Researcher: The target is a cystatin domain-containing protein from Solanaceae: MAIKFNHIRWTLLVVVVTVLLHVSEERRDWEEGSDWKPLTNITEEVTEIGKFAVEEHNKEAKTKLEFKEVMKGESKVDKGINYYCLVISAKDGDLPHKYLVKVWVNPEEKSKKLTSFGECKIENGMGANCNLT

The starting binder is: NPPPKGLYAAMSEEGRRMLPRMKRLAIAEIDAMIREILEDPDAPFPEESLALLRFMKAGLIRALNQ

Backbone model:
């Protein structure tokens, strides 16, 4: 930009930063919400969500993880959207690894969005914490 | 009123992956604006402008670390 203190430059920056911070808070509020319920059964629907997460991650990260199972998870429903937080097992080559994955499901539109995918780190109790209760 | 579910939820996986890059680009623009204010003796409202830019930068850095 050749314009140093132009009102347009300031307005664009403030709008862009506001949007970026709002989106980050929207994700954080979803992840830190208090109404998560443990899944008592790993149903076929939940298994399909786990498969979806691995497939989407493989496309984005250019990996070849092989989905094995959903080990446990939590869910909540808010305004018609189903939110899932799952610990899954998937093979990376010959070795199985555990991943924490988060998926938003809109049952009316029959759509899914992968929002987080990270390998569980047992020595790290923060961030990719796979100790769901 | 519950938080809106449109913007982040409506993003594709590629769009969500681009968010950290967009944050870094915004930080780079903020840094450029800070340098321009510090180098220009005629910059209007320099103290208020720097305070706002630094505040926005701190928010973006915190968001990148999530």
């Amino acid at each position: 930009m050749a314009i140093k203190f132009n009102h347009i430059r300031w307005t664009l920056l403030v709008v862009v930063v506001t949007v970026l911070l709002h989106v980050s808070e929207e994700r954080r509020d979803w992840e830190e919400g208090s109404d998560w319920k443990p899944l008592t059964n790993i149903t076929e629907e939940v298994t399909e969500i786990g498969k979806f997460a691995v497939e989407e991650h493989n496309k984005e990260a250019k990996t070849k993880l092989e989905f094995k199972e959903v080990m446990k998870g939590e869910s909540k429903v808010d305004k018609g959207i189903n939110y899932y937080c799952l610990v899954i097992s998937a093979k990376d080559g010959d070795l199985p690894h555990k991943y924490l994955v988060k998926v938003w499901v809109n049952p009316e539109e029959k759509s899914k969005k992968l929002t987080s995918f990270g390998e569980c780190k047992i020595e790290n109790g923060m961030g990719a914490n796979c100790n769901l209760t | 009123n519950p938080p809106p579910k449109g913007l982040y939820a409506a993003m594709s996986e590629e769009g969500r992956r681009m968010l950290p890059r967009m944050k870094r680009l915004a930080i780079a623009e903020i840094d450029a604006m800070i340098r321009e204010i510090l180098e220009d003796p005629d910059a209007p409202f320099p103290e208020e402008s720097l305070a706002l830019l630094r505040f926005m930068k701190a928010g973006l850095i915190r968001a990148l670390n999530q």

Modeller: Every structure and outcome here is a computed prediction, not a laboratory measurement.

Researcher: Summarise the binding consequence of Y8F.

Modeller: Predicted binding is essentially unaltered, so Y8 stays. Either ring in this binder loop lies against target V23, E26 and R27, with a backbone hydrogen bond to E26. Phenylalanine trades target W104 for W30, and the hydroxyl seems dispensable.

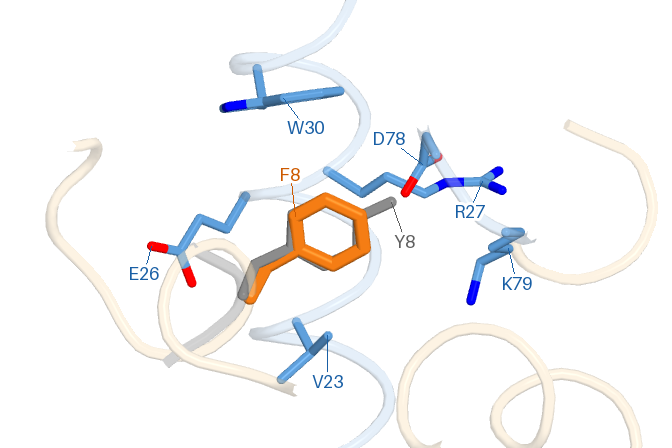
Y8F near target V23, E26, R27 and W30, superimposed, with the old side chain gray, the new orange and target residues blue. Here and below, any dashes link polar atoms that lie close in one sampled model; the discussion ignores those that don't recur across predictions.

Researcher: What is your best estimate for K23W+L53Y+A63F?

Modeller: It greatly weakens binding, by this estimate, and is dropped. Originally, binder K23 meets target L20 and S24, L53 meets W10, and A63 grazes L21 and S24. With the larger rings, no reliable complex emerges. Crowding is plausible, but this variant cannot say where.

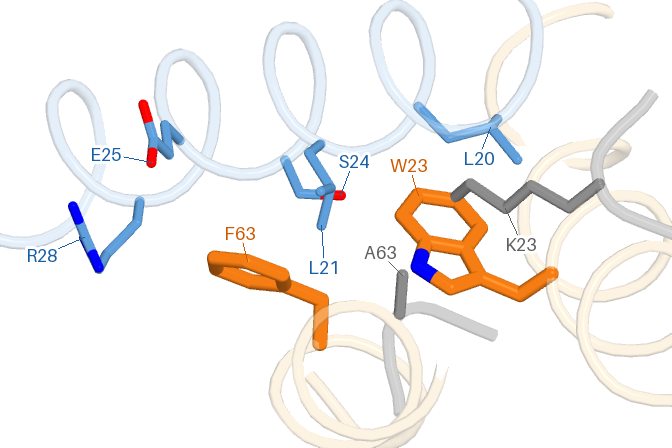
K23W and A63F near target L20, L21, S24, E25 and R28.

Researcher: What does R17K do to binding?

Modeller: Nothing notable is predicted, and R17 stays. Both side chains are positive, and neither holds a steady target contact from this spot in the binder's first helix.

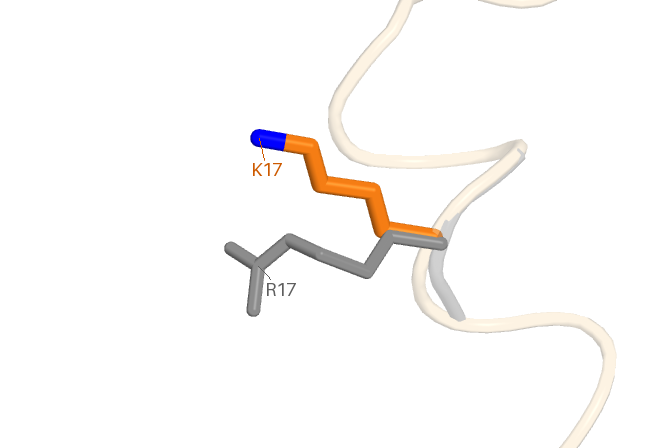
R17K, superimposed, with no target residue close enough to draw.

Researcher: Would K23F bind any differently?

Modeller: Yes, more strongly in the prediction, and it becomes the working design. This first-helix position loses its hydrogen bond to target S24 but keeps touching L20, whose greasy side chain probably suits a ring better. Binder A63 and Q66 also gain hydrogen bonds to target R27.

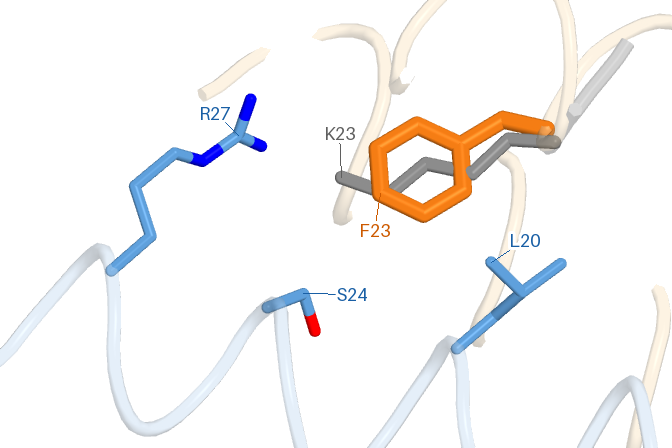
K23F near target L20, S24 and R27.

Researcher: After L53H, how well does it bind?

Modeller: Less well than the working design is expected to, so L53 stays. From the binder's second helix, leucine rests against target W10, whereas histidine only brushes W10 and L13. Binder S49 loses W10 too. A polar ring seems a poor fit for this hydrophobic patch.

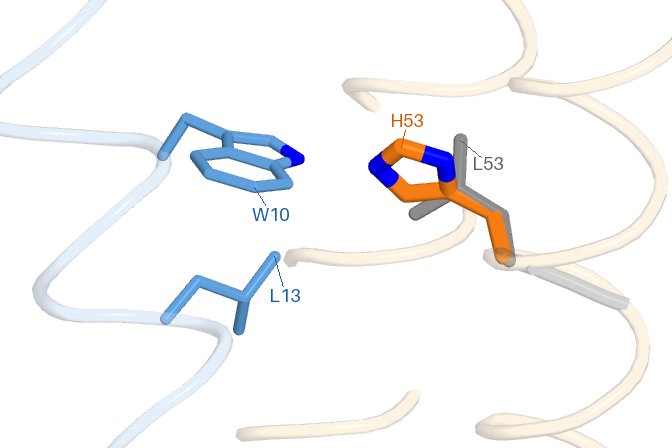
L53H near target W10 and L13.

Researcher: State how R17E+E29L+I37L alters the interaction.

Modeller: The modelled interaction is diminished, and none is kept. In the working design, binder R17 reaches target W104 and K113, E29 forms a salt bridge with R9, and I37 touches F5. All these contacts disappear, and L29 merely skims target L13. The lost bridge may matter, but the replacements are not separated.

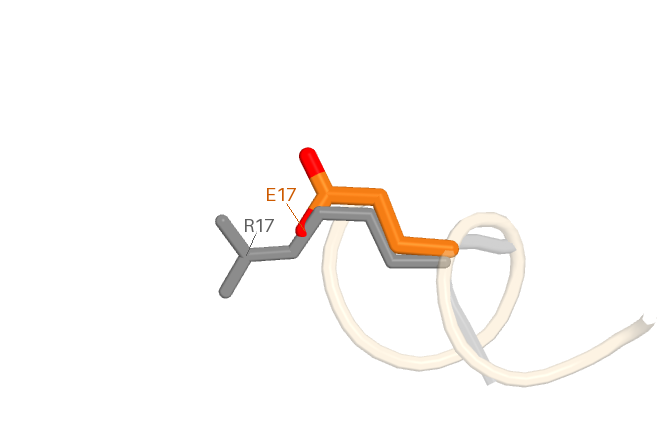
R17E, superimposed, with no target residue near enough to show.

Researcher: Summarise the effect of L53Y alone.

Modeller: Predicted binding is sharply reduced, with no dependable arrangement of the complex, so leucine remains. Together with histidine, this suggests that the space beside target W10 favors a compact aliphatic side chain. L53Y could also suffice to explain the earlier result with K23W and A63F.

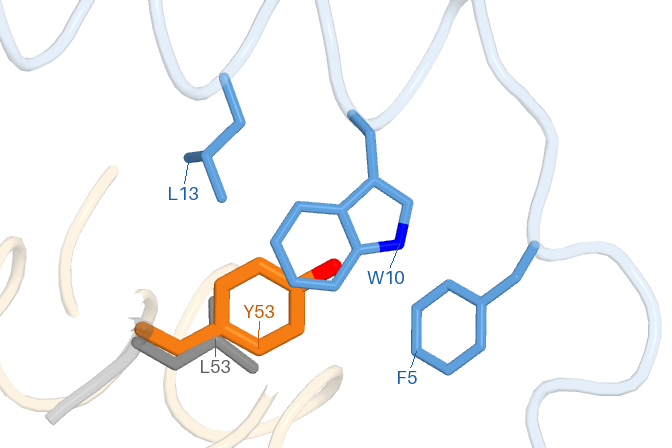
L53Y placed on the earlier pose, near target F5, W10 and L13.

Researcher: Does G6N+E13F+S49K strengthen, weaken or preserve binding?

Modeller: It strengthens it, by this estimate, and all three enter the working design. Binder G6 hardly reaches target E26, while N6 lies against it and hydrogen-bonds to its backbone, although binder Y8 loses its own bond to E26. F13, like the glutamate, touches target I81 and W104, and K49, like the serine, touches W10. The credit cannot be divided from this variant.

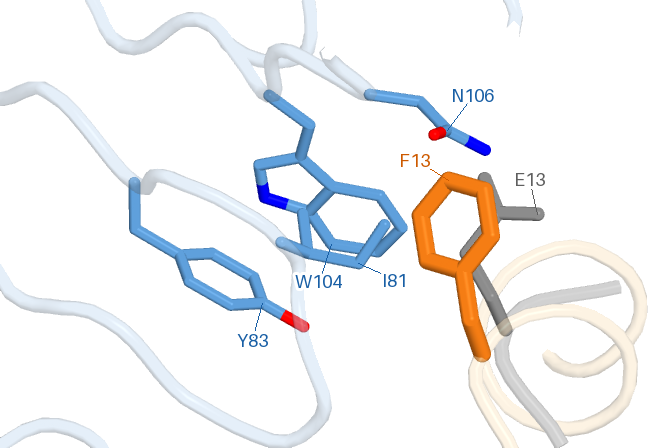
E13F near target I81, Y83, W104 and N106.

Researcher: What does M56Y do?

Modeller: Computed binding holds steady, and M56 stays. Both side chains cover target V14 and V17 from the second helix, so this position apparently accommodates a ring without profiting from it.

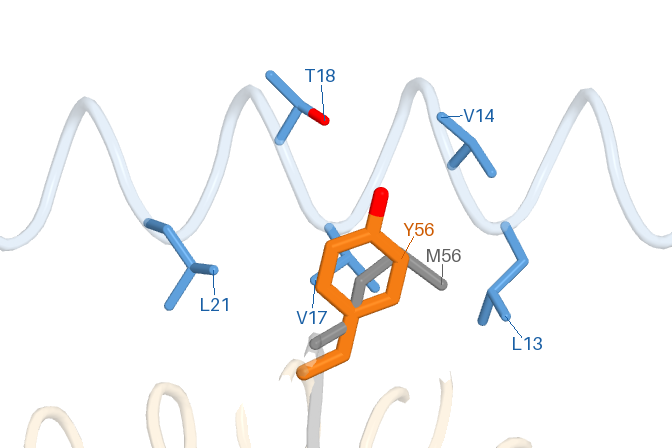
M56Y near target L13, V14, V17, T18 and L21.

Researcher: Would F13N bind differently from the working design?

Modeller: Yes, it is predicted to bind more strongly and is carried forward. This first-helix position gives up target I81 and W104 for a hydrogen bond to the backbone of K79, in a target loop. A well-placed amide seems worth more here than hydrophobic cover, even though binder L7 and Y8 lose target V23.

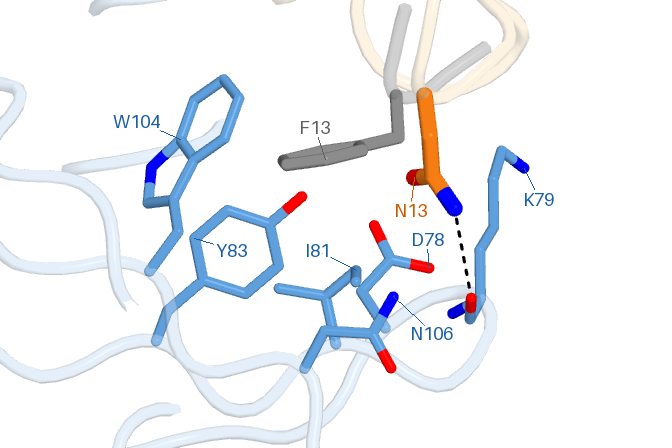
F13N near target D78, K79, I81, Y83, W104 and N106.

Researcher: How well does it bind after G59S?

Modeller: Less well, the prediction says, so G59 stays. Glycine scarcely meets target L21, while serine presses against it. Further along the binder, A63 and Q66 lose contacts with target R27, suggesting that even a small side chain nudges the second helix away.

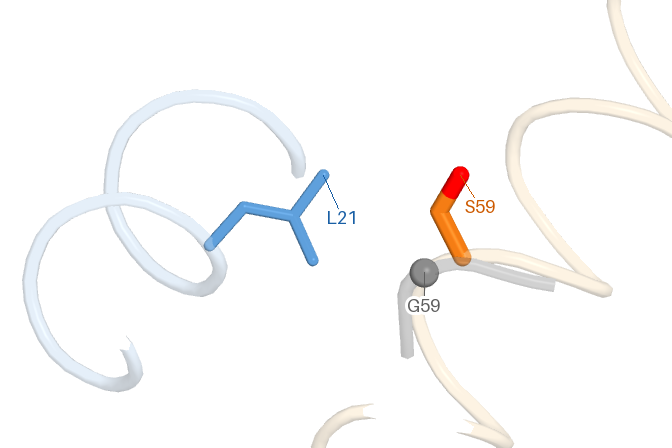
G59S beside target L21.

Researcher: How does F23A+L52F+A63S alter the interaction?

Modeller: It is greatly diminished in the prediction, and the variant is set aside. Binder F23 covers target L20 and S24, but alanine only grazes L20. S63 lacks the backbone hydrogen bond that A63 makes to target R27, while F52 retains leucine's contact with W10. Uncovering L20 is a plausible cost, though it is not isolated.

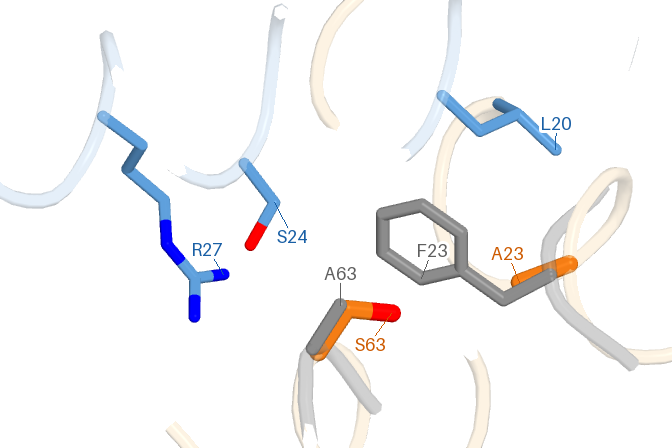
F23A and A63S near target L20, S24 and R27.

Researcher: Summarise the consequence of N13D.

Modeller: Much reduced binding is predicted, so N13 stays. Aspartate touches target I81 but loses the hydrogen bond to the K79 backbone. It has asparagine's shape without its hydrogen-bond donor, and puts a negative charge near target D78. Either could explain the drop.

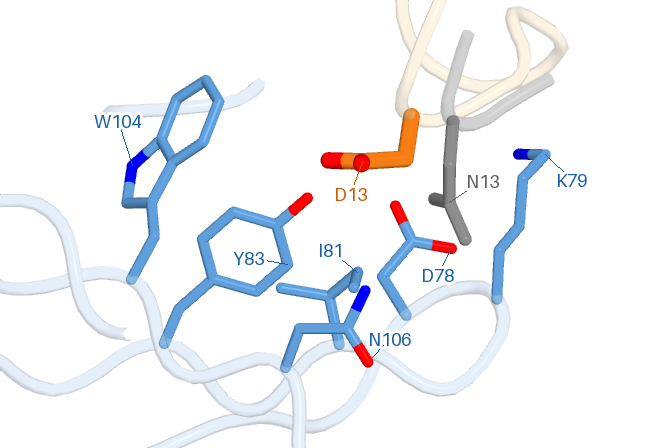
N13D near target D78, K79, I81, Y83, W104 and N106.

Researcher: What is your best estimate for Q66E?

Modeller: It weakens binding, by this estimate, and is not kept. The binder's terminal glutamine rests against target R27 and R28 and hydrogen-bonds to E31. Glutamate forms salt bridges with the arginines but loses the E31 bond. Exposed salt bridges may not repay placing one acid near another.

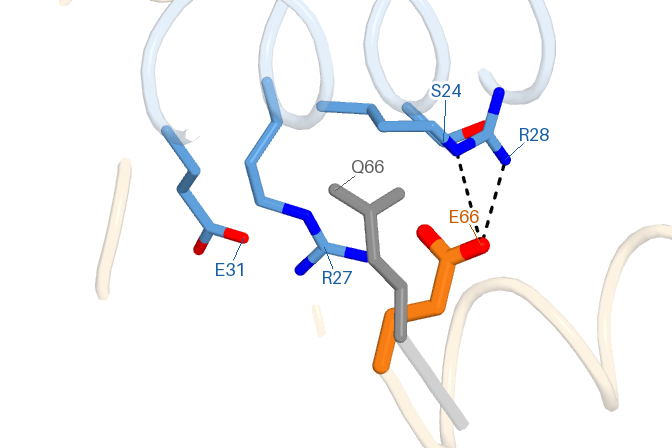
Q66E near target S24, R27, R28 and E31.

Researcher: What does K49E do to binding?

Modeller: It is predicted to weaken it, so K49 stays. Both residues touch target W10 from the second helix, and the local contacts don't explain the difference. An aromatic face may simply prefer a positive neighbor to a negative one.

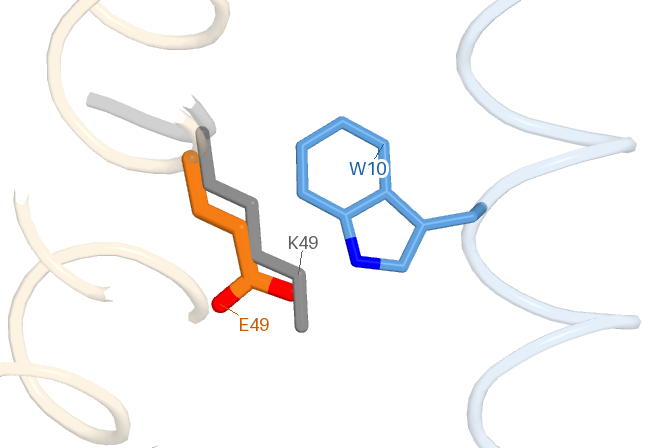
K49E beside target W10.

Researcher: Would R16Y bind any differently?

Modeller: Yes, far more weakly as modelled, and R16 is retained. This first-helix arginine forms a salt bridge with target D78, hydrogen-bonds to Y83 and lies along W104 and K79, despite the latter's like charge. Tyrosine touches target T115 instead, and binder N13 loses its K79 bond. Arginine's charge and reach appear to anchor this region.

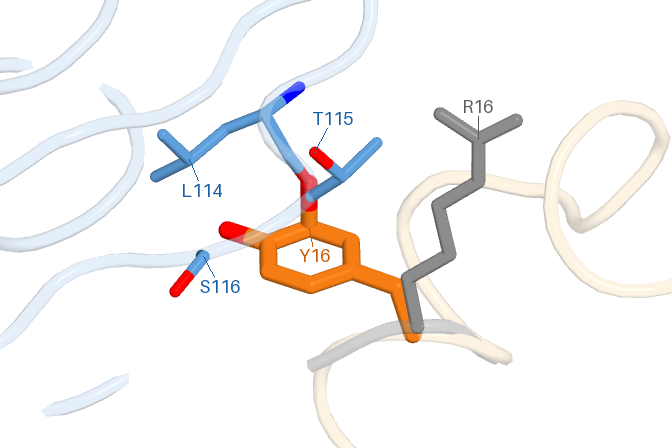
R16Y, superimposed, near target L114, T115 and S116.

Researcher: After N6H, how well does it bind?

Modeller: Much less well in the prediction, so N6 stays. Asparagine nestles against target E26 and bonds to its backbone, whereas histidine bonds to E26 through its own main chain. Binder A9 and N13 lose their bonds to target K79, and R16 loses its bridge to D78. The ring may reposition the binder's opening loop and disturb these neighbors.

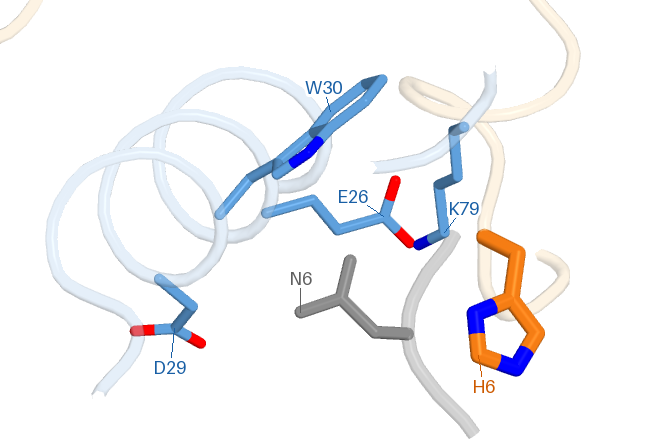
N6H near target E26, D29, W30 and K79.

Researcher: Which design is best overall?

Modeller: The one carrying G6N+E13N+K23F+S49K, which has a confidently modelled interface and is predicted to bind far better than the start: NPPPKNLYAAMSNEGRRMLPRMFRLAIAEIDAMIREILEDPDAPFPEEKLALLRFMKAGLIRALNQ

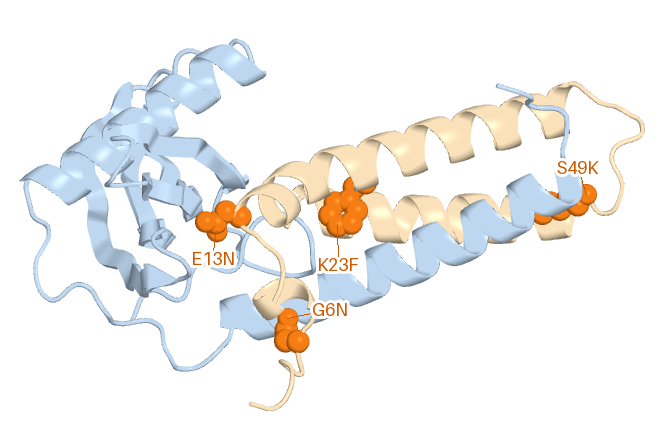
The whole final complex, with the target pale blue, the binder pale orange and side chains differing from the start as orange spheres.

Researcher: What does this target want from a binder?

Modeller: The predictions favor hydrophobic cover along the target's helical stretch from W10 to L21, supplied by binder M22, F23, I30, M33, L52, L53, M56 and L60. They favor phenylalanine over lysine at binder position 23, leucine at 53, glycine at 59 and lysine over glutamate at 49. Binder E29 and E36 pair with target R9, though neither is examined alone.

Elsewhere, the predictions favor precise polar partners: binder N6 for the target's E26 backbone, N13 for the K79 backbone, R16 for D78 and Y83, and Q66 for E31. Conservative changes at binder positions 8 and 17, and tyrosine at 56, look tolerated. The replacements to avoid are histidine at 6, tyrosine at 16, either of those at 53, serine at 59, aspartate at 13, and glutamate at 49 or 66.